Designing a helical minibinder for a Streptomyces nucleic acid-binding protein

This site asks a binder to cover nonpolar surface while accommodating the charges beside it. Its helices expose several valines among glutamate, arginine and histidine side chains, which are costly to remove from water without a partner. The target is a Streptomyces nucleic acid-binding protein, or possibly one domain of it. All structures and binding outcomes here are computed, not measured.

Target sequence: MAATYDFPSDLLAGQEELRQVQAELSVLLKRLPWSVEPLDGFSDDTGWRLVERPASPGWTDDEQAEVEKLRRREHELVVFVSTHRYWGELTGVDRVQARARLKHAHGAAPSPGGTEPSS

Starting binder, 80 residues: MSKEEKIEELARLIRKLKRFYLRMKDGGELSEEEKVEFDELFDKAIKLLKELKRVASEGEEKFYHYLERIIIRFFRIYIQ

Backbone model:
Amino acid sequence: MAATYDFPSDLLAGQEELRQVQAELSVLLKRLPWSVEPLDGFSDDTGWRLVERPASPGWTDDEQAEVEKLRRREHELVVFVSTHRYWGELTGVDRVQARARLKHAHGAAPSPGGTEPSS
Amino acid sequence: MSKEEKIEELARLIRKLKRFYLRMKDGGELSEEEKVEFDELFDKAIKLLKELKRVASEGEEKFYHYLERIIIRFFRIYIQ
Repeated sequence: MAATYDFPSDLLAGQEELRQVQAELSVLLKRLPWSVEPLDGFSDDTGWRLVERPASPGWTDDEQAEVEKLRRREHELVVFVSTHRYWGELTGVDRVQARARLKHAHGAAPSPGGTEPSS
Repeated sequence: MSKEEKIEELARLIRKLKRFYLRMKDGGELSEEEKVEFDELFDKAIKLLKELKRVASEGEEKFYHYLERIIIRFFRIYIQ
């Protein structure tokens, strides 16, 4: 734990929004049918393993649009975070370690003093 | 470096990035040295792509955006 990194606030905010978008996508995808296209279900007990798949009604246009919107935002945030100018201030092992640290940064010092990034 | 040389170099960088991506996708781990190499390849690729995008024609912008998506996909597996 020798290295600490002073991440710019916009980088931290981007990482946090990315985490939130990914969480929204996860929740949404769990609620949607398993396939985008309508597909018939089937059930087959082959003796080796029970193979069963429910029918899927597919996704509505609104559902597809919402997922597309979130995936587009996710992509924008991944690009912003991964190509941020801050990384140019680091090289070699330091940059590798800093990227790993950013993944676990949660609002970069949720201060017990009550300072919130909600401003 | 000429535009054509930049495109050739970008293709080489993308191929190298793809090899790291496939190893990680298959569950392999990168050594610390390999992580540094992968990070350097990404940095070089993004910088080169940025240079190409500055002078891109309308048709070329679409192609460079496509390459950007590929490079980001390869690197994303590493930073997620």

The binder meets the target with its second and third helices. Each step alters the parent sequence, meaning the best design so far.

The first step puts glutamine in place of the binder's Asp39, in helix 2, and is predicted to make a much worse binder. Aspartate forms salt bridges with the target's Arg95 and Arg99. Glutamine still lies against Arg95 and Val96 but offers only a hydrogen bond to Arg99, which suggests that the negative charge matters.

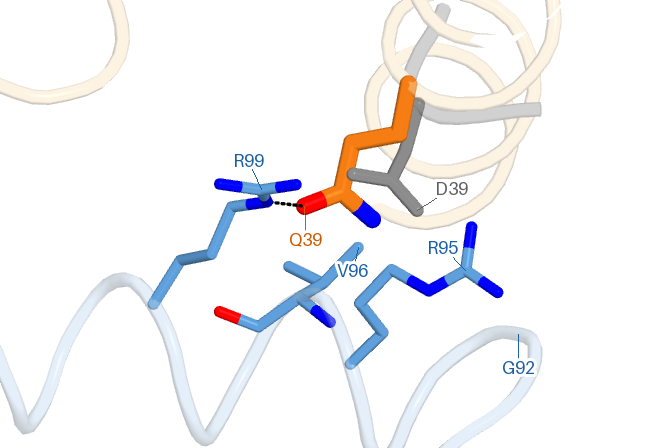
Glutamine in place of Asp39 near target Arg95, Val96 and Arg99, with the old side chain gray, the new one orange and the target's residues blue. Here and below, any dashes link polar atoms that lie close in one sampled model; only those that persist from model to model count as bonds in the text.

Once alanine stands in place of Glu68, in helix 3, the binder is predicted to grip more loosely. Glutamate only grazes target Val79, and alanine grazes His75. The binder shifts, gaining contacts that include a salt bridge from its Asp43 to Arg99, while its Lys35 leaves Val96 and its Ile72 leaves Val79. The rearrangement may be the cost.

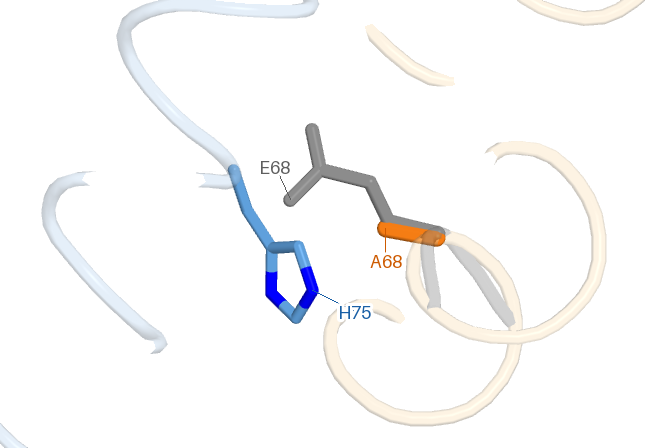
Alanine in place of Glu68 near target His75, with the old binder laid onto the new pose.

With serine in place of Asp39 and tyrosine in place of Phe75, the modelled variant performs far worse. No reliable pose emerges, so its contacts are unknown. Serine removes the charge that paired with two target arginines, and tyrosine adds a hydroxyl to a helix 3 ring that rested on Arg99. Either could contribute.

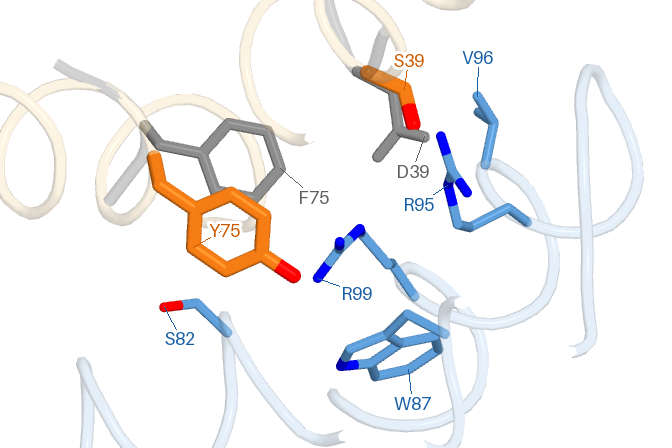
Serine and tyrosine in place of Asp39 and Phe75, laid onto the parent's pose near target Ser82, Arg95 and Arg99.

It would seem that alanine in place of Leu10, with methionine in place of Phe75, raises predicted affinity. Position 10, in helix 1, has no lasting target contact either way. Methionine keeps the contact with Arg99 and adds Ser82, perhaps because it flexes where a ring cannot. Neither substitution is tested alone, and both enter the parent sequence.

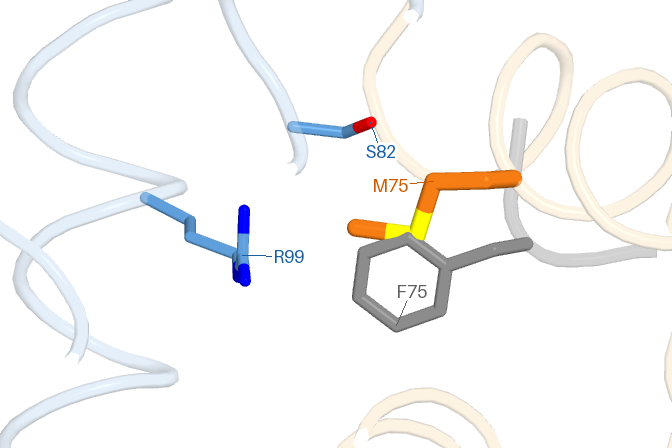
Methionine in place of Phe75 beside target Ser82 and Arg99.

Isoleucine in place of Arg76, in helix 3, compares very poorly with the new parent in predicted binding. Arginine lies along target Val78 and forms a salt bridge with Glu74, whereas isoleucine keeps only Val78. The binder also loses a hydrogen bond from Arg69 to His75 and the contact of Met75 with Arg99. Nonpolar contact alone appears insufficient here.

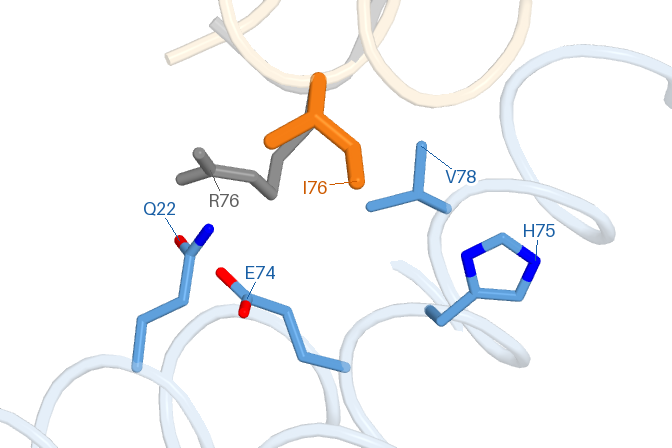
Isoleucine in place of Arg76 near target Glu74 and Val78.

Relative to the parent, the variant with isoleucine in place of Val36 and glutamine in place of Arg76 is predicted to bind far worse. In helix 2, valine fits against target Gly92, Val93 and Val96, and isoleucine gives up Gly92. Glutamine stays on Val78 but reduces the Glu74 salt bridge to a hydrogen bond, while Met75 loses Arg99. The two effects cannot be separated.

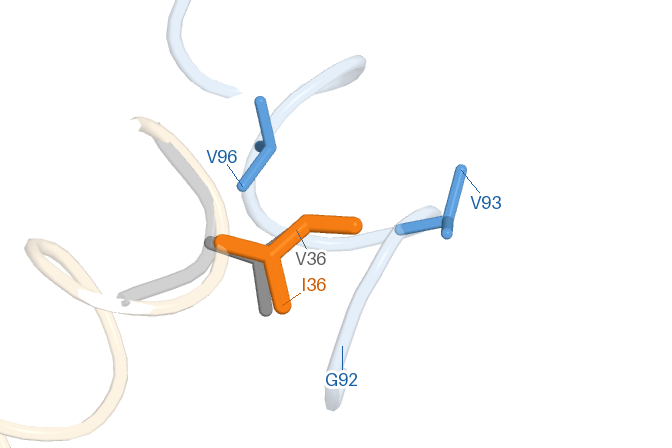
Isoleucine in place of Val36 beside target Gly92, Val93 and Val96.

Leucine in place of Glu32, in helix 2, is expected to give a better binder. Glutamate merely brushes target Val96, while leucine settles against Val93. Covering a valine with hydrocarbon is a plausible source of the gain. Leu32 is carried forward.

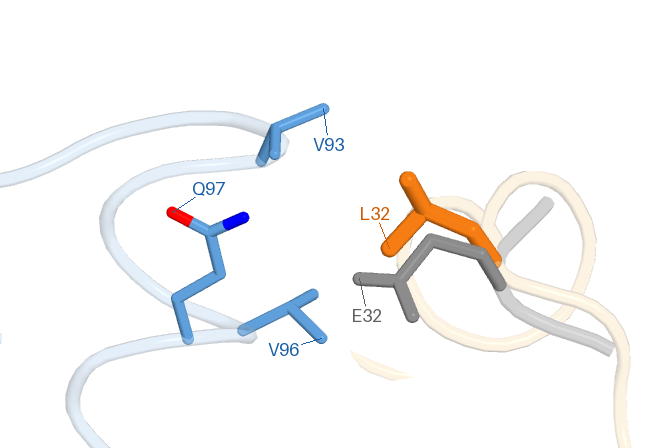
Leucine in place of Glu32 near target Val93 and Val96.

Once phenylalanine is in place of Val36, the expected grip is far looser. The ring touches Gly92 but loses both Val93 and Val96, so it is probably too bulky for the space valine fills.

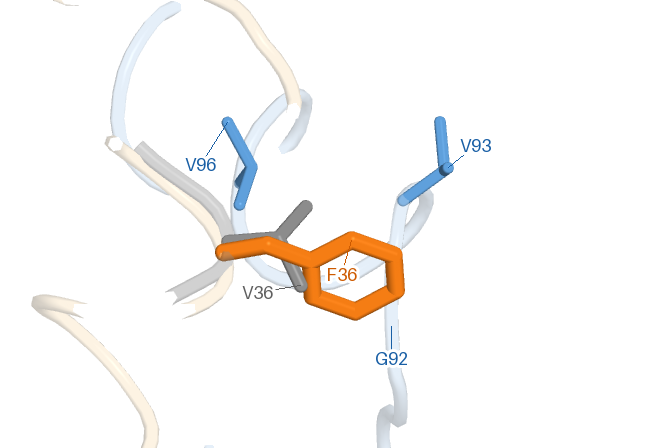
Phenylalanine in place of Val36 near target Gly92, Val93 and Val96.

The variant with glutamine in place of Arg76 and valine in place of Ile79 is predicted to perform far worse. Glutamine again trades the Glu74 salt bridge for a hydrogen bond. In helix 3, Ile79 skims target Leu18, Val78, Val81 and Lys103, and valine skims only Lys103. The lost charge fits earlier results, though the shorter side chain may also count.

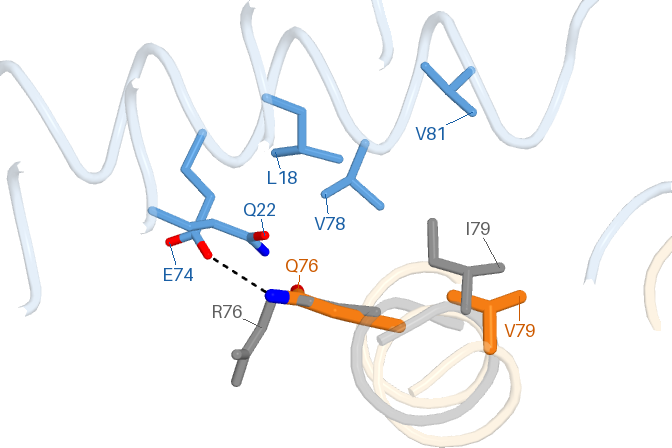
Glutamine and valine in place of Arg76 and Ile79, near target Leu18, Glu74, Val78 and Val81.

Tyrosine in place of Arg76 appears to leave computed affinity much lower. It contacts target Gln22 and Val78 and hydrogen-bonds to Glu74, while Met75 loses Arg99. Added surface and a neutral hydrogen bond apparently cannot replace the ion pair.

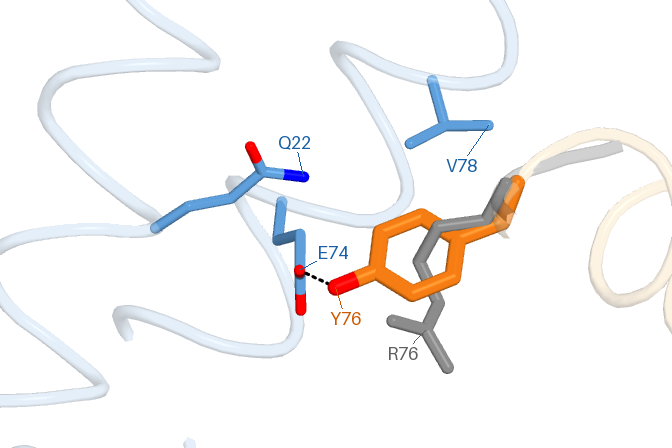
Tyrosine in place of Arg76 among target Gln22, Glu74 and Val78.

For tryptophan in place of Val36 and asparagine in place of Arg69, the prediction is far weaker binding. Tryptophan keeps Gly92 and Val93 but loses Val96. In helix 3, arginine rests on target His75, which the shorter asparagine scarcely reaches. Both changes thin the contacts, and either may be responsible.

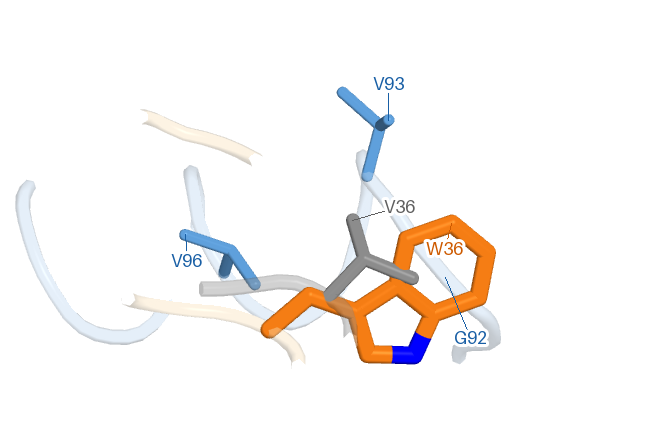
Tryptophan in place of Val36 near target Gly92, Val93 and Val96.

Relative to the parent, the variant with valine in place of Ile72 is predicted to bind worse. Both residues meet target His75, Val78 and Val79 from helix 3, so the contacts do not explain the difference. With one carbon fewer, valine may fill the space less completely.

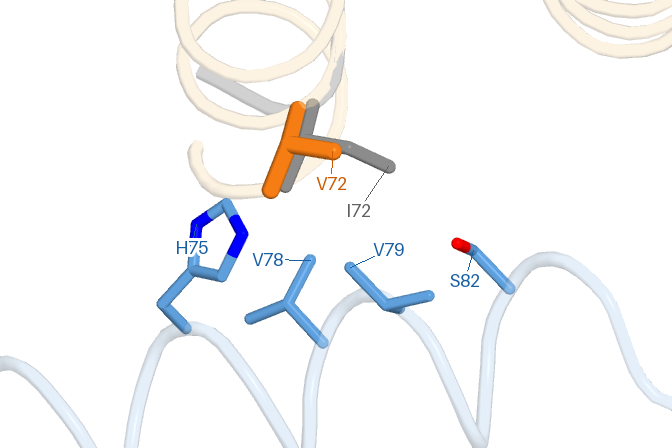
Valine in place of Ile72 against target His75, Val78 and Val79.

Methionine in place of Leu32, with lysine in place of Arg76, is about neutral for predicted binding. Methionine keeps Val93 and adds Val96, and lysine preserves both the Val78 contact and the Glu74 salt bridge. This supports a need for positive charge at 76, although the substitutions could offset each other. The parent stays unchanged.

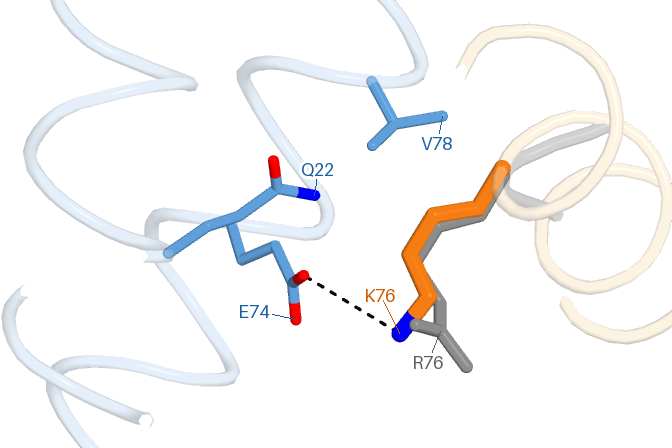
Lysine in place of Arg76 near target Glu74 and Val78.

With aspartate in place of Arg69 and valine in place of Arg76, the binder is expected to hold far more loosely. Aspartate keeps the His75 contact and hydrogen-bonds to it. Valine keeps Val78 but abandons Glu74, and Met75 loses Arg99. The missing salt bridge could suffice as an explanation, leaving the effect of aspartate uncertain.

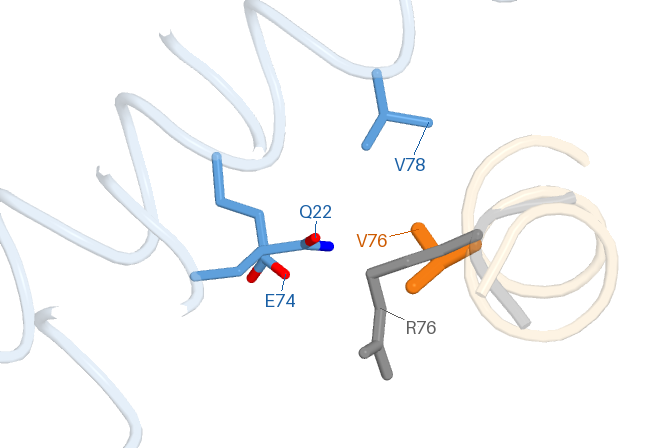
Valine in place of Arg76 near target Glu74 and Val78.

The variant with isoleucine in place of Asp43 and methionine in place of Ile79 performs better in prediction. In helix 2, aspartate only brushes target Arg95, and isoleucine brushes Arg95 and Arg99. Methionine exchanges several glancing contacts for a firm one with Val81. That may help, but neither substitution is isolated. Met75 loses Arg99 here too, so that contact seems dispensable. Both substitutions are retained.

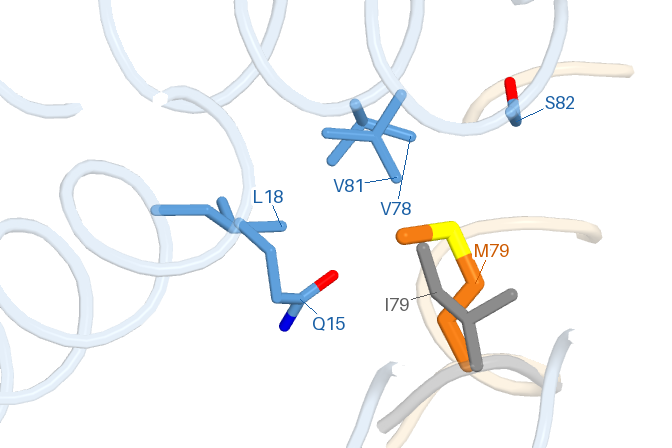
Methionine in place of Ile79 near target Leu18, Val78 and Val81.

Phenylalanine in place of Leu32, with tyrosine in place of Asp39, would seem to lower predicted affinity greatly. Phenylalanine extends from target Val93 to Val96 and Gln97. Tyrosine contacts Trp87, Arg95 and Arg99 and hydrogen-bonds to the Ser82 backbone, but forfeits both salt bridges. The binder's Val36 also loses Val93, and its Ile46 loses Thr83. Lost charge and crowding may both contribute.

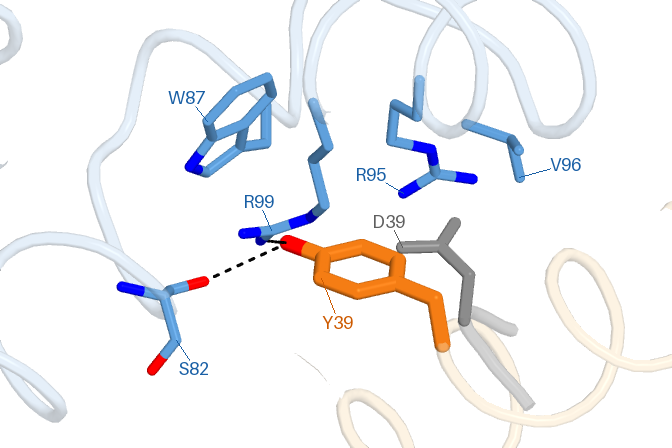
Tyrosine in place of Asp39 among target Ser82, Trp87, Arg95 and Arg99.

The best design carries Ala10, Leu32, Ile43, Met75 and Met79. It has a confidently modelled interface and is predicted to bind far better than the start.

Final sequence: MSKEEKIEEAARLIRKLKRFYLRMKDGGELSLEEKVEFDELFIKAIKLLKELKRVASEGEEKFYHYLERIIIRFMRIYMQ

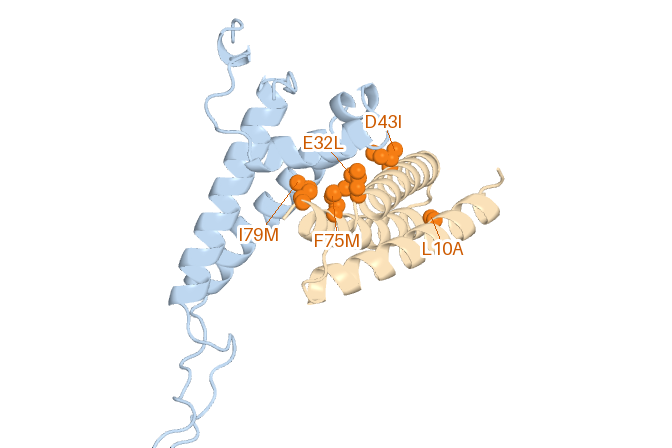
The final complex, with the target pale blue, the binder pale orange and the side chains that differ from the start as orange spheres.

The predictions favor two charged anchors on the binder. One is Asp39, facing target Arg95 and Arg99. The other is arginine, or probably lysine, at 76, facing Glu74, although the final model shows that pair in contact without a salt bridge. Every variant that neutralizes either position is predicted to fare far worse, even when it offers hydrogen bonds.

Around these anchors, the predictions favor nonpolar side chains of fitting size: leucine or perhaps methionine at 32 against target Val93, a compact valine at 36 against Gly92, Val93 and Val96, and isoleucine at 72 against His75, Val78 and Val79. Methionines at 75 and 79 suit Ser82 and Val81, on evidence from paired substitutions. The binder's Lys35, Phe42, Ile46, Arg69 and Gln80 complete the interface. The changes to avoid are removing either anchor's charge, enlarging Val36, shortening Ile72 and trimming Glu68 to alanine.